A binder for this site on the DUF1858 domain-containing protein from Tissierellia has to cover a greasy, methionine-rich patch while also satisfying the lysines and acidic side chains around it. All structures and binding outcomes here are computed, not measured.

Target sequence: MKLEKSTKIGELVEKYPEVKNFLKTLSPEYSNLDNPELFAMMKDIATLEMVAIKGGFEFDELKEKLENFINA

Starting antibody Fv: VH: QVQLVQSGAEVKKPGSSVKVSCKASGYTQTMFLMNWVRQAPGQGLEYLGIIINKDGSTNYNEKFKGRVTITADKSTSTAYMELSSLRSEDTAVYYCARLIRIDGSSQLVKYVWGQGTMVTVSS VL: DVVMTQSPLSLPVTLGQPASISCRSSQSLVDNYFLSSLYWFQQRPGQSPRRLIHNVSQRDSGVPDRFSGSGSGTDFTLKISRVEAEDVGVYYCMQDNGYHKTFGQGTKLEIK

The two are predicted to dock like this:
């Protein structure tokens, strides 16, 4: 899939379920990803840009890390 | 250790502008994702805004919309905050702050604050 | 805007005793985003702030384990199990909804 700033986190995790655990390895700021009630509320709202901001990444930096992971 | 080093204290007249700089020392960092916060003497912390990415995207506290401009220069590893139409109520210490990865490890991060820049607005 | 309200604003504590600081948000932080969370900062006299807690309850690296955070929804708490002299300062909660951040008013902790 094509990763853009507007890509929703739920869309990405549905196609690549391991991304949730991978994100937790990238920053301690992502420790909330395992809360299923929060994730269900946010999966269609939270964009990859918002994810990048929370983890302290520029979008292109996070995009590269995600692309390397999903293509490995 | 990575530090955020800010420009020196400034004394300004009402109606003028101030531009505060914030530079990473030590490890080279991008200066996007830089937050700016101020603290008036004897008062609490007040959020100003953030520079998000290299396309110039920002988000500002609505209280300061139209007066605050936050920028970054990746070539010099420097972020800037400019506040215009200064009033005496803008007298404060101005801080830059952001999450920084301390080394190549993704798990060793620190939320780093600059030392602060005192801006005094007086006639 | 999300308004963060701290109590008490002044907290004198006997050395070695526990301290508890409350932070209440005007909107539920859980309902907004998994990216929205509550943070705690400490500002010692004459110093820049220091982050203590991220994501409600997670201590930043190097923060002593006598500091703990808890809460959900609109009600959040910072606890210090045994106050030490070095804990004197002002404590701020902050919400972050992805783009915008707001601080509480601060709680000044003093040794009595």
């Amino acid at each position: 899939m094509k990763l853009e700033k507007s890509t929703k986190i739920g869309e990405l995790v549905e196609k690549y379920p391991e991304v949730k655990n991978f994100l937790k390895t990238l920053s301690p700021e992502y420790s909330n990803l395992d809360n299923p009630e929060l994730f269900a509320m946010m999966k269609d709202i939270a964009t990859l840009e918002m994810v990048a901001i929370k983890g302290g990444f520029e979008f292109d930096e996070l995009k590269e890390k995600l692309e390397n992971f999903i293509n490995a | 250790q990575v530090q955020l080093v800010q420009s020196g204290a400034e004394v300004k007249k009402p109606g003028s502008s101030v531009k505060v700089s914030c530079k990473a020392s030590g490890y080279t960092q991008t200066m996007f994702l830089m937050n700016w916060v101020r603290q008036a003497p004897g008062q609490g912390l007040e959020y100003l805004g953030i520079i998000i990415n290299k396309d110039g995207s920002t988000n500002y506290n609505e209280k300061f919309k139209g007066r605050v401009t936050i920028t970054a220069d990746k070539s010099t590893s420097t972020a800037y905050m400019e506040l215009s139409s200064l009033r005496s109520e803008d007298t404060a210490v101005y801080y830059c702050a952001r999450l920084i990865r301390i080394d190549g490890s993704s798990q060793l991060v620190k939320y780093v604050w600059g030392q602060g820049t005192m801006v005094t607005v007086s006639s | 805007d999300v308004v963060m309200t701290q109590s008490p604003l002044s907290l004198p504590v006997t050395l070695g005793q526990p301290a508890s600081i409350s932070c209440r948000s005007s909107q539920s932080l859980v309902d907004n985003y998994f990216l929205s969370s509550l943070y705690w900062f400490q500002q010692r006299p004459g110093q820049s702030p220091r982050r203590l807690i991220h994501n409600v309850s997670q201590r930043d690296s190097g923060v002593p384990d006598r500091f703990s955070g808890s809460g959900s929804g609109t009600d959040f708490t910072l606890k210090i199990s045994r106050v030490e002299a070095e804990d004197v300062g002002v404590y701020y909660c902050m919400q972050d909804n992805g783009y915008h951040k707001t601080f509480g008013q601060g709680t000044k902790l003093e040794i009595k």

Numbering is sequential along each chain. Binder residues are marked VH or VL, and unmarked residues are the target's. Each variant is compared with the template, the best design so far, which only an improvement replaces.

VH Ser106→Gly and VL Val30→Leu change a serine that hydrogen-bonds to the Thr25 backbone and touches Leu26, and a valine resting on Leu38. Predicted binding is greatly diminished. The complex cannot be modelled reliably, so no contacts show which mutation is responsible.

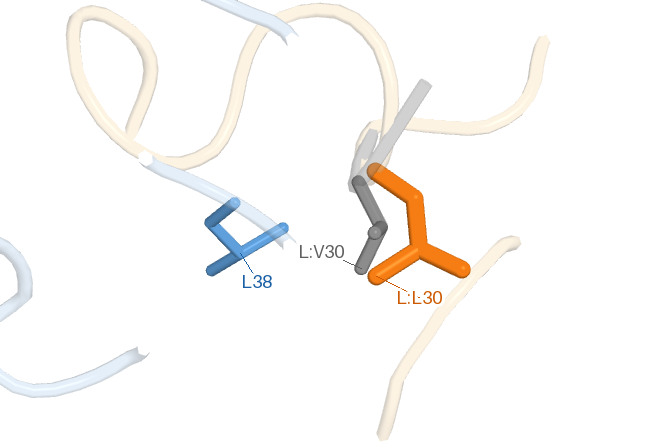
VL Val30→Leu near Leu38, with the old side chain gray, the new one orange and the target blue. In every panel, a dashed line is a polar contact in that particular model; the discussion ignores those that don't recur across predictions.

VH Arg101→Gln comes with VL Tyr33→Phe. The arginine binds the Gly56 backbone, Phe57 and Glu61, while the tyrosine covers Met42 and Ile45. Predicted affinity stands about level with the template's. Glutamine keeps only Phe57 and phenylalanine only Met42, suggesting that the Glu61 salt bridge is dispensable here.

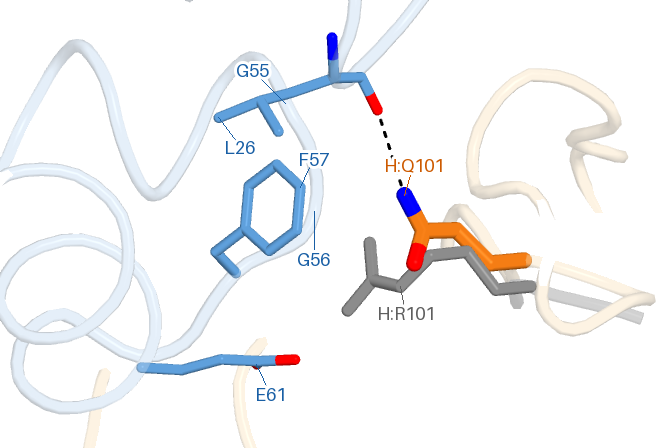
VH Arg101→Gln with Gly56, Phe57 and Glu61.

VL Leu35→Phe and VL Gln58→Asn alter a CDR-L1 leucine against Ala46, Val51 and Lys54, and a glutamine grazing Ser31. The pair is predicted to enhance affinity and becomes the template. The ring reaches Tyr30, Leu33, Met42 and Lys54, and VL Ser37 gains a hydrogen bond to Lys54. Since the asparagine still only grazes Ser31, better hydrophobic filling is the likelier cause.

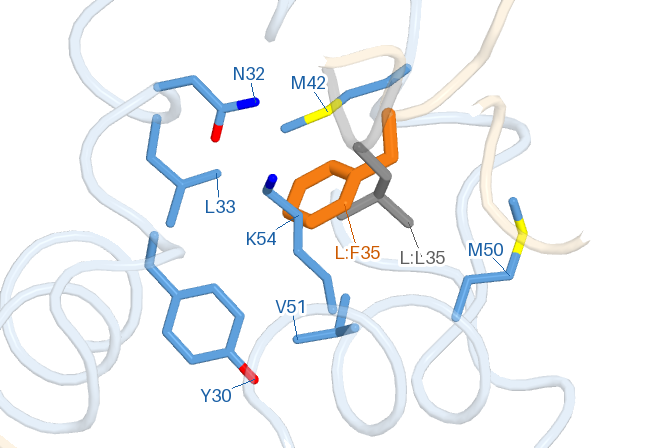
VL Leu35→Phe among target Tyr30, Leu33, Met42 and Lys54.

VH Leu33→Ile and VL Phe34→Leu replace a leucine on Ile53, Gly56 and Phe57 and a ring on Met42, Ala46 and Met50. Computed affinity is diminished. Isoleucine retains only Phe57, the new leucine trades Ala46 for Ile45, and the VL Ser37 bond disappears. Branching closer to the backbone may cost the isoleucine reach.

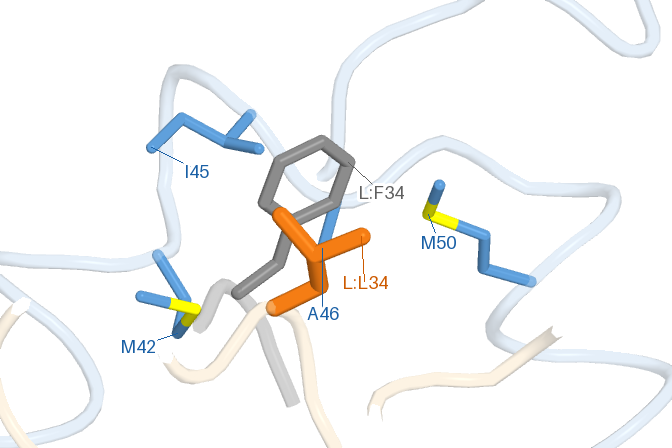
VL Phe34→Leu with Met42, Ile45, Ala46 and Met50.

VH Ser57→Lys changes a CDR-H2 serine just brushing Glu49, while VL Phe35→Tyr adds a hydroxyl to the ring on Tyr30, Leu33, Met42 and Lys54. The modelled interaction gains strength, and both are carried forward. Lysine forms a salt bridge with Glu49, and tyrosine hydrogen-bonds to Asn32 while staying on Met42. Either new polar partnership could explain the gain.

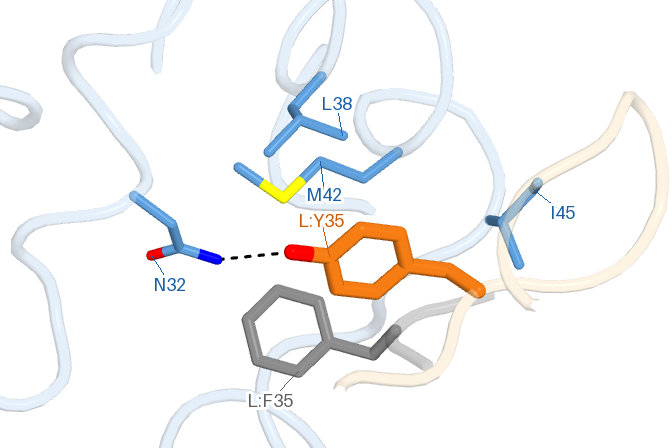
VL Phe35→Tyr with target Asn32, Leu38, Met42 and Ile45.

VH Arg101→Glu reverses the charge beside Gly56, Phe57 and Glu61, and VL Asn32→Ser shortens a residue skimming Ile45. They render the binder far less potent in prediction. No dependable pose emerges, but since glutamine was tolerated, repulsion from Glu61 is a reasonable suspect.

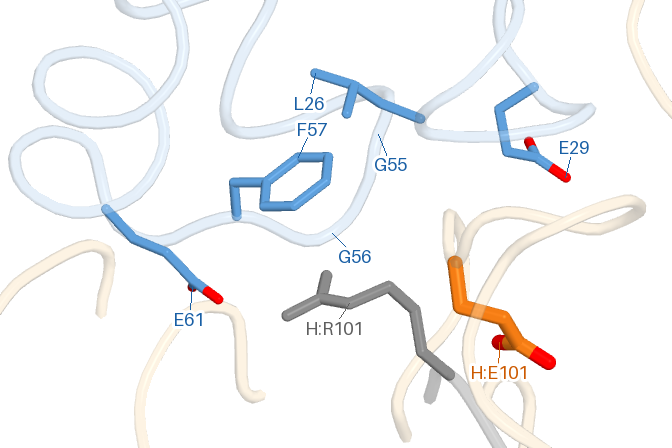
VH Arg101→Glu overlaid on the template pose, near Glu29, Phe57 and Glu61.

VH Arg98→Ser and VL Asn55→His replace an arginine bonded to the Gly56 backbone and an asparagine that touches Asn32 while linking the Glu29 backbone and Lys54. Expected binding drops sharply, leaving the pose uncertain. Serine is probably too short to substitute, and histidine may misplace the hydrogen bonds.

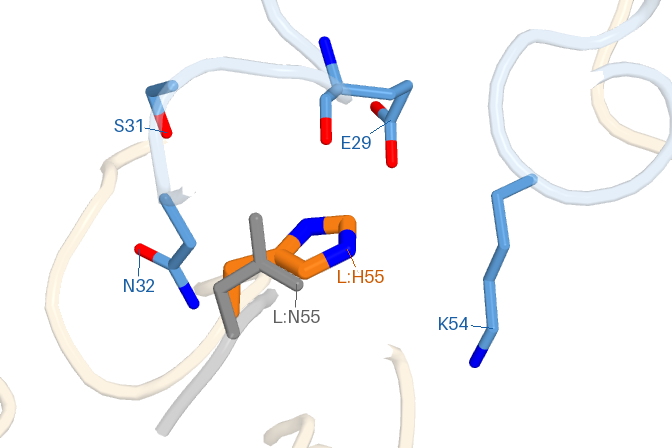
VL Asn55→His with target Glu29, Ser31, Asn32 and Lys54.

VL Tyr35→Phe removes the hydroxyl from the residue contacting Asn32 and Met42, alongside VL His100→Leu, at a position without steady target contact. Predicted affinity falls below the template's. The ring now lies on Met42, Met50, Val51 and Lys54, while the leucine stays unengaged. Losing the Asn32 hydrogen bond plausibly matters.

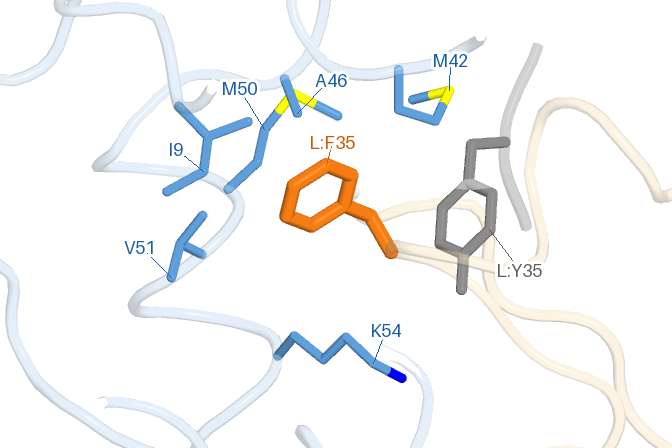
VL Tyr35→Phe among Met42, Met50, Val51 and Lys54.

VH Ser106→Met and VL Val30→Ile enlarge a serine on Leu26 and a valine on Leu38 and Met41. This is computed to be an affinity-reducing change. Methionine finds no additional partner, isoleucine loosens on both of its own, and VL Tyr35 leaves Met42. Extra bulk seems to fit poorly at one or both sites.

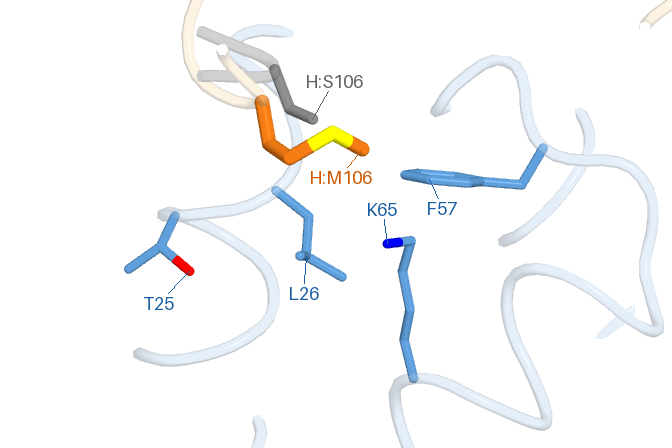
VH Ser106→Met near Thr25, Leu26 and Phe57.

VL Tyr35→Phe, at the Asn32 and Met42 contact, is now paired with VL Asn55→Gln, which lengthens the link between Glu29 and Lys54. Predicted affinity is much diminished. Phenylalanine rests on Met42 and Lys54, and glutamine bonds to the Glu29 backbone and Asn32 but misses Lys54. One extra methylene may spoil the amide's spacing, compounding the hydroxyl's loss.

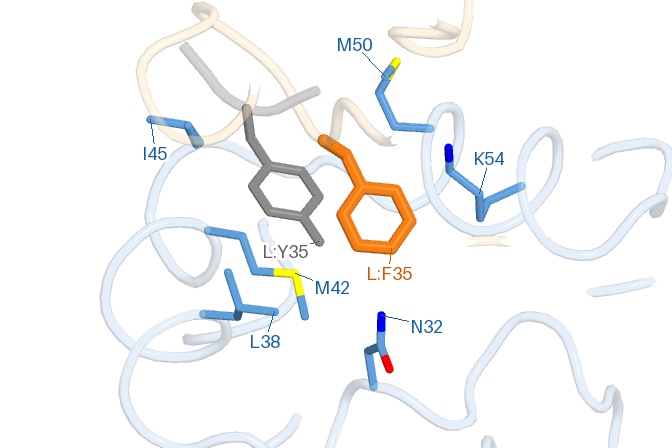
VL Tyr35→Phe with target Asn32, Met42 and Lys54.

VH Leu99→Tyr and VL Gly98→Ala enlarge a CDR-H3 leucine against Glu29 and Gly55 and a CDR-L3 glycine grazing Ile53. The modelled interaction loses a great deal of strength. Tyrosine contacts Glu29 and Gly56, alanine meets Met50, and VL Tyr39 gains a hydrogen bond to Glu29. These contacts do not explain the loss.

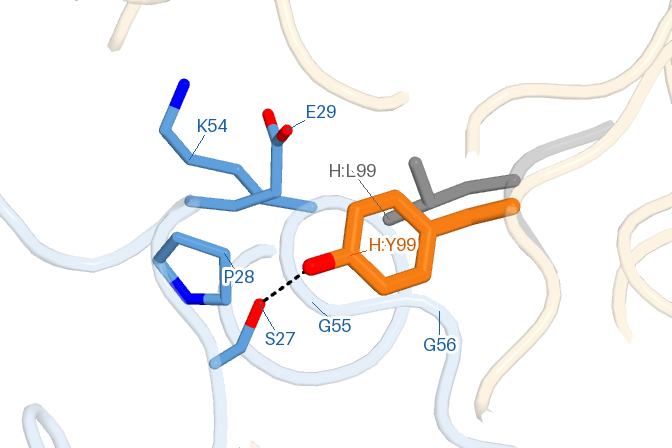
VH Leu99→Tyr with Glu29, Gly55 and Gly56.

VH Ile50→Leu and VL Asn32→Lys alter marginal contacts with Ile53 and Ile45, respectively. They leave the binder far weaker in prediction. Lysine reaches Met41, but the leucine has no steady partner and VH Leu33 loses Gly56 and Phe57. The isoleucine may have been supporting its neighbours.

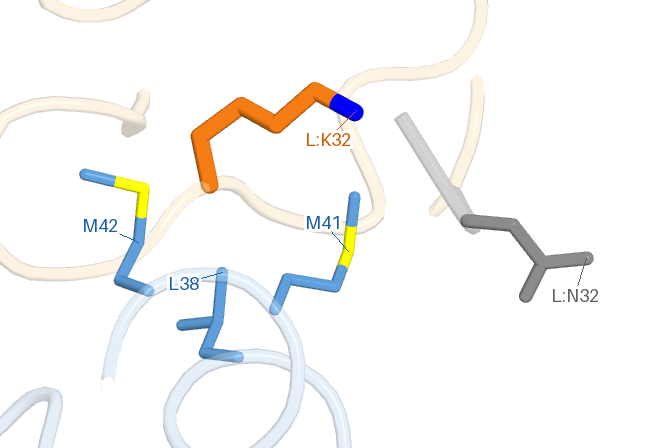
VL Asn32→Lys near Leu38, Met41 and Met42.

VL Asp31→Met and VL Gly98→Phe change residues that lightly touch Ile45 and Ile53, respectively. Computed binding is severely diminished. Methionine makes no lasting contact, and phenylalanine settles on Met50 and Ile53, while the bonds from VL Tyr99 to Glu49 and VH Arg101 to Glu61 vanish. Taken with the alanine variant, this suggests little room at VL 98.

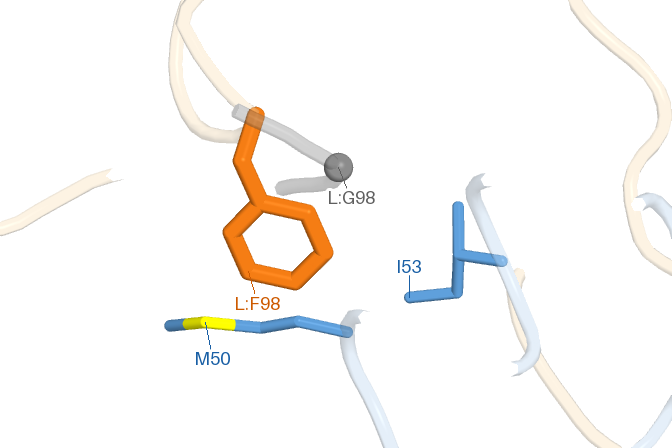
VL Gly98→Phe beside Met50 and Ile53.

VH Asn53→Asp and VH Ser106→Gly replace an amide hydrogen-bonded to Glu49 and the serine on Leu26. Predicted affinity stands above the template's, so this variant takes over. Aspartate replaces VH Asp55 as the salt-bridge partner of Lys5, though it sits near the like-charged Glu49, and glycine only skims Leu26 through Pro28. Hydrogen bonds return from VH Thr30 to Glu58 and VL Ser37 to Lys54, perhaps reflecting better overall seating. The same glycine fared badly alongside VL Leu30, so context evidently matters.

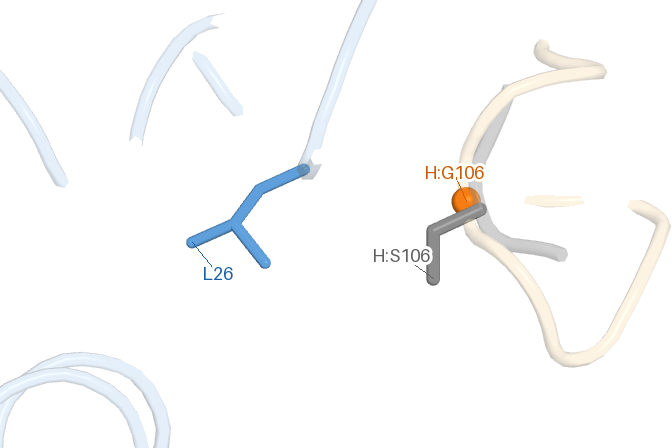
VH Ser106→Gly beside Leu26.

VH Asp53→Tyr and VL Asn55→His replace the partner of Lys5 and the amide bonded to Glu29, Ser31 and Lys54. The pair is predicted to reduce affinity greatly. Without a trustworthy pose, disruption of these polar anchors by bulky rings remains an inference.

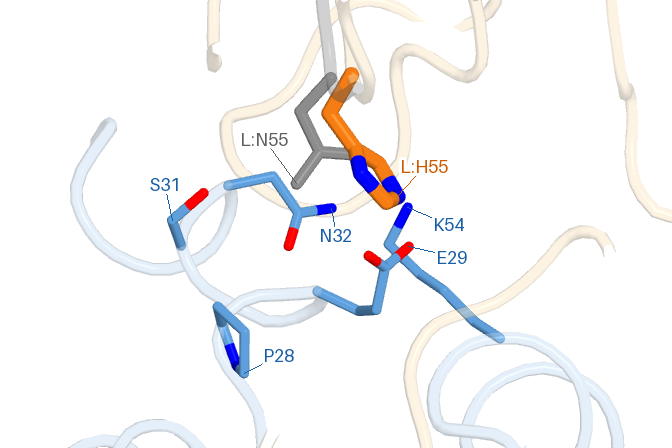
VL Asn55→His overlaid on the template pose, with Glu29, Ser31 and Lys54.

VH Asp53→Asn and VH Lys57→Tyr neutralize the residues paired with Lys5 and Glu49. Expected affinity is far below the template's, and the binder cannot be placed reliably. Asparagine served in earlier templates, so losing the lysine or accommodating tyrosine probably adds to the damage.

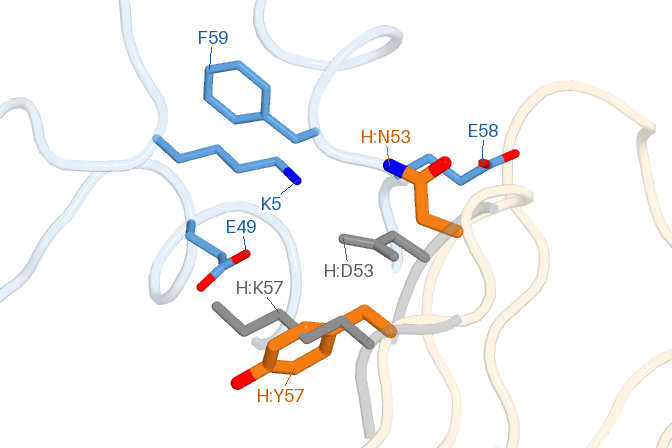
VH Lys57→Tyr and VH Asp53→Asn overlaid on the template pose, near Lys5 and Glu49.

VL Tyr35→Ile and VL Asn55→Tyr change the ring on Asn32, Leu38, Met42 and Ile45 and the amide holding Glu29, Ser31 and Lys54. The computed interaction weakens drastically. Isoleucine sits on Ala46 and Met50, and the new tyrosine merely leans on Asn32. Both positions lose their hydrogen bonds, a likely cause.

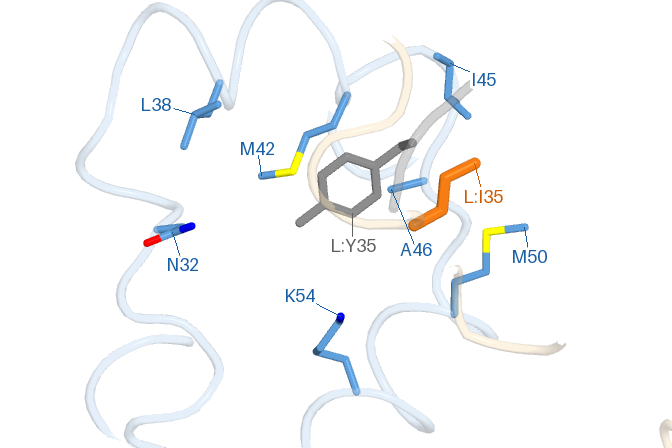
VL Tyr35→Ile with target Asn32, Met42, Ala46 and Met50.

VH Gly106→Thr and VL Tyr35→Phe alter the glycine skimming Leu26 and the tyrosine bonded to Asn32. They render the binder less potent in prediction. Threonine bonds to the Thr25 backbone and touches Leu26. Phenylalanine holds Asn32 through its own backbone and trades Leu38 and Ile45 for Leu33 and Lys54. The added contacts apparently fail to offset losing the hydroxyl or glycine's flexibility.

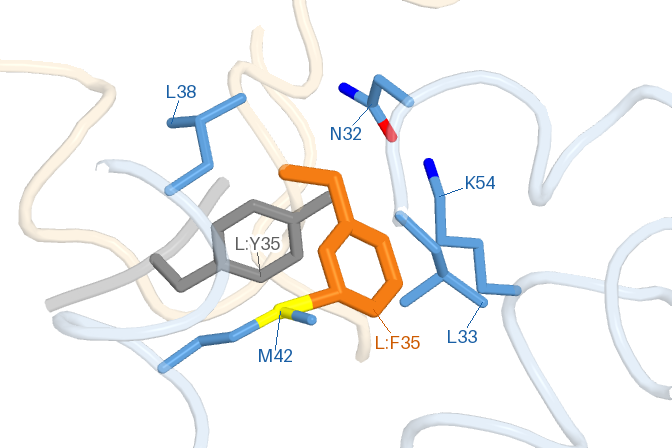
VL Tyr35→Phe with target Asn32, Leu33, Met42 and Lys54.

The best design overall carries VH Asn53→Asp, VH Ser57→Lys, VH Ser106→Gly, VL Leu35→Tyr and VL Gln58→Asn. It has a confidently modelled interface and is predicted to bind far better than the start.

Its sequence: VH: QVQLVQSGAEVKKPGSSVKVSCKASGYTQTMFLMNWVRQAPGQGLEYLGIIIDKDGKTNYNEKFKGRVTITADKSTSTAYMELSSLRSEDTAVYYCARLIRIDGSGQLVKYVWGQGTMVTVSS VL: DVVMTQSPLSLPVTLGQPASISCRSSQSLVDNYFYSSLYWFQQRPGQSPRRLIHNVSNRDSGVPDRFSGSGSGTDFTLKISRVEAEDVGVYYCMQDNGYHKTFGQGTKLEIK

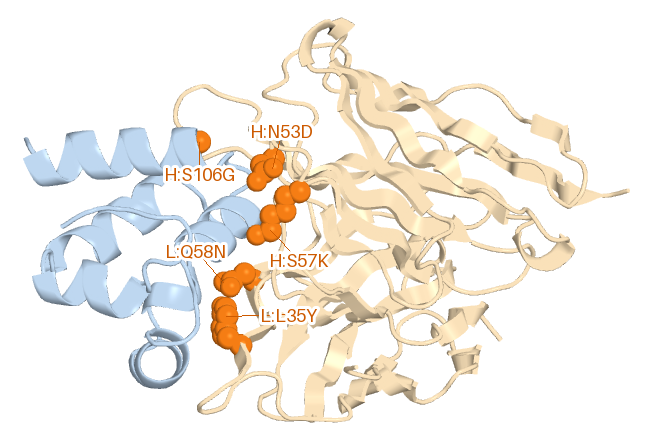
The final complex, with the target pale blue, the binder pale orange and side chains differing from the start as orange spheres.

For this target, the predictions favor hydrophobic coverage edged with well-placed polar groups. At VL 35 that means tyrosine, which covers Leu38, Met42 and Ile45 while bonding to Asn32. Target Lys54 is held by VL Ser37, VL Tyr39 and the short amide of VL Asn55, and Ile53 is covered by VH Leu33, VH Ile52 and VL Tyr99. The charged rim favors complementary partners: aspartate at VH 53 for Lys5, lysine at VH 57 for Glu49, and arginine or neutral glutamine at VH 101 near Glu61.

The predictions disfavor an acid at VH 101, larger residues at VL 55, and added bulk at VL 30, VL 98, VH 99 or VH 106. Because every mutation came paired with another, the firmest preferences are those that recur across variants, above all tyrosine at VL 35 and asparagine at VL 55.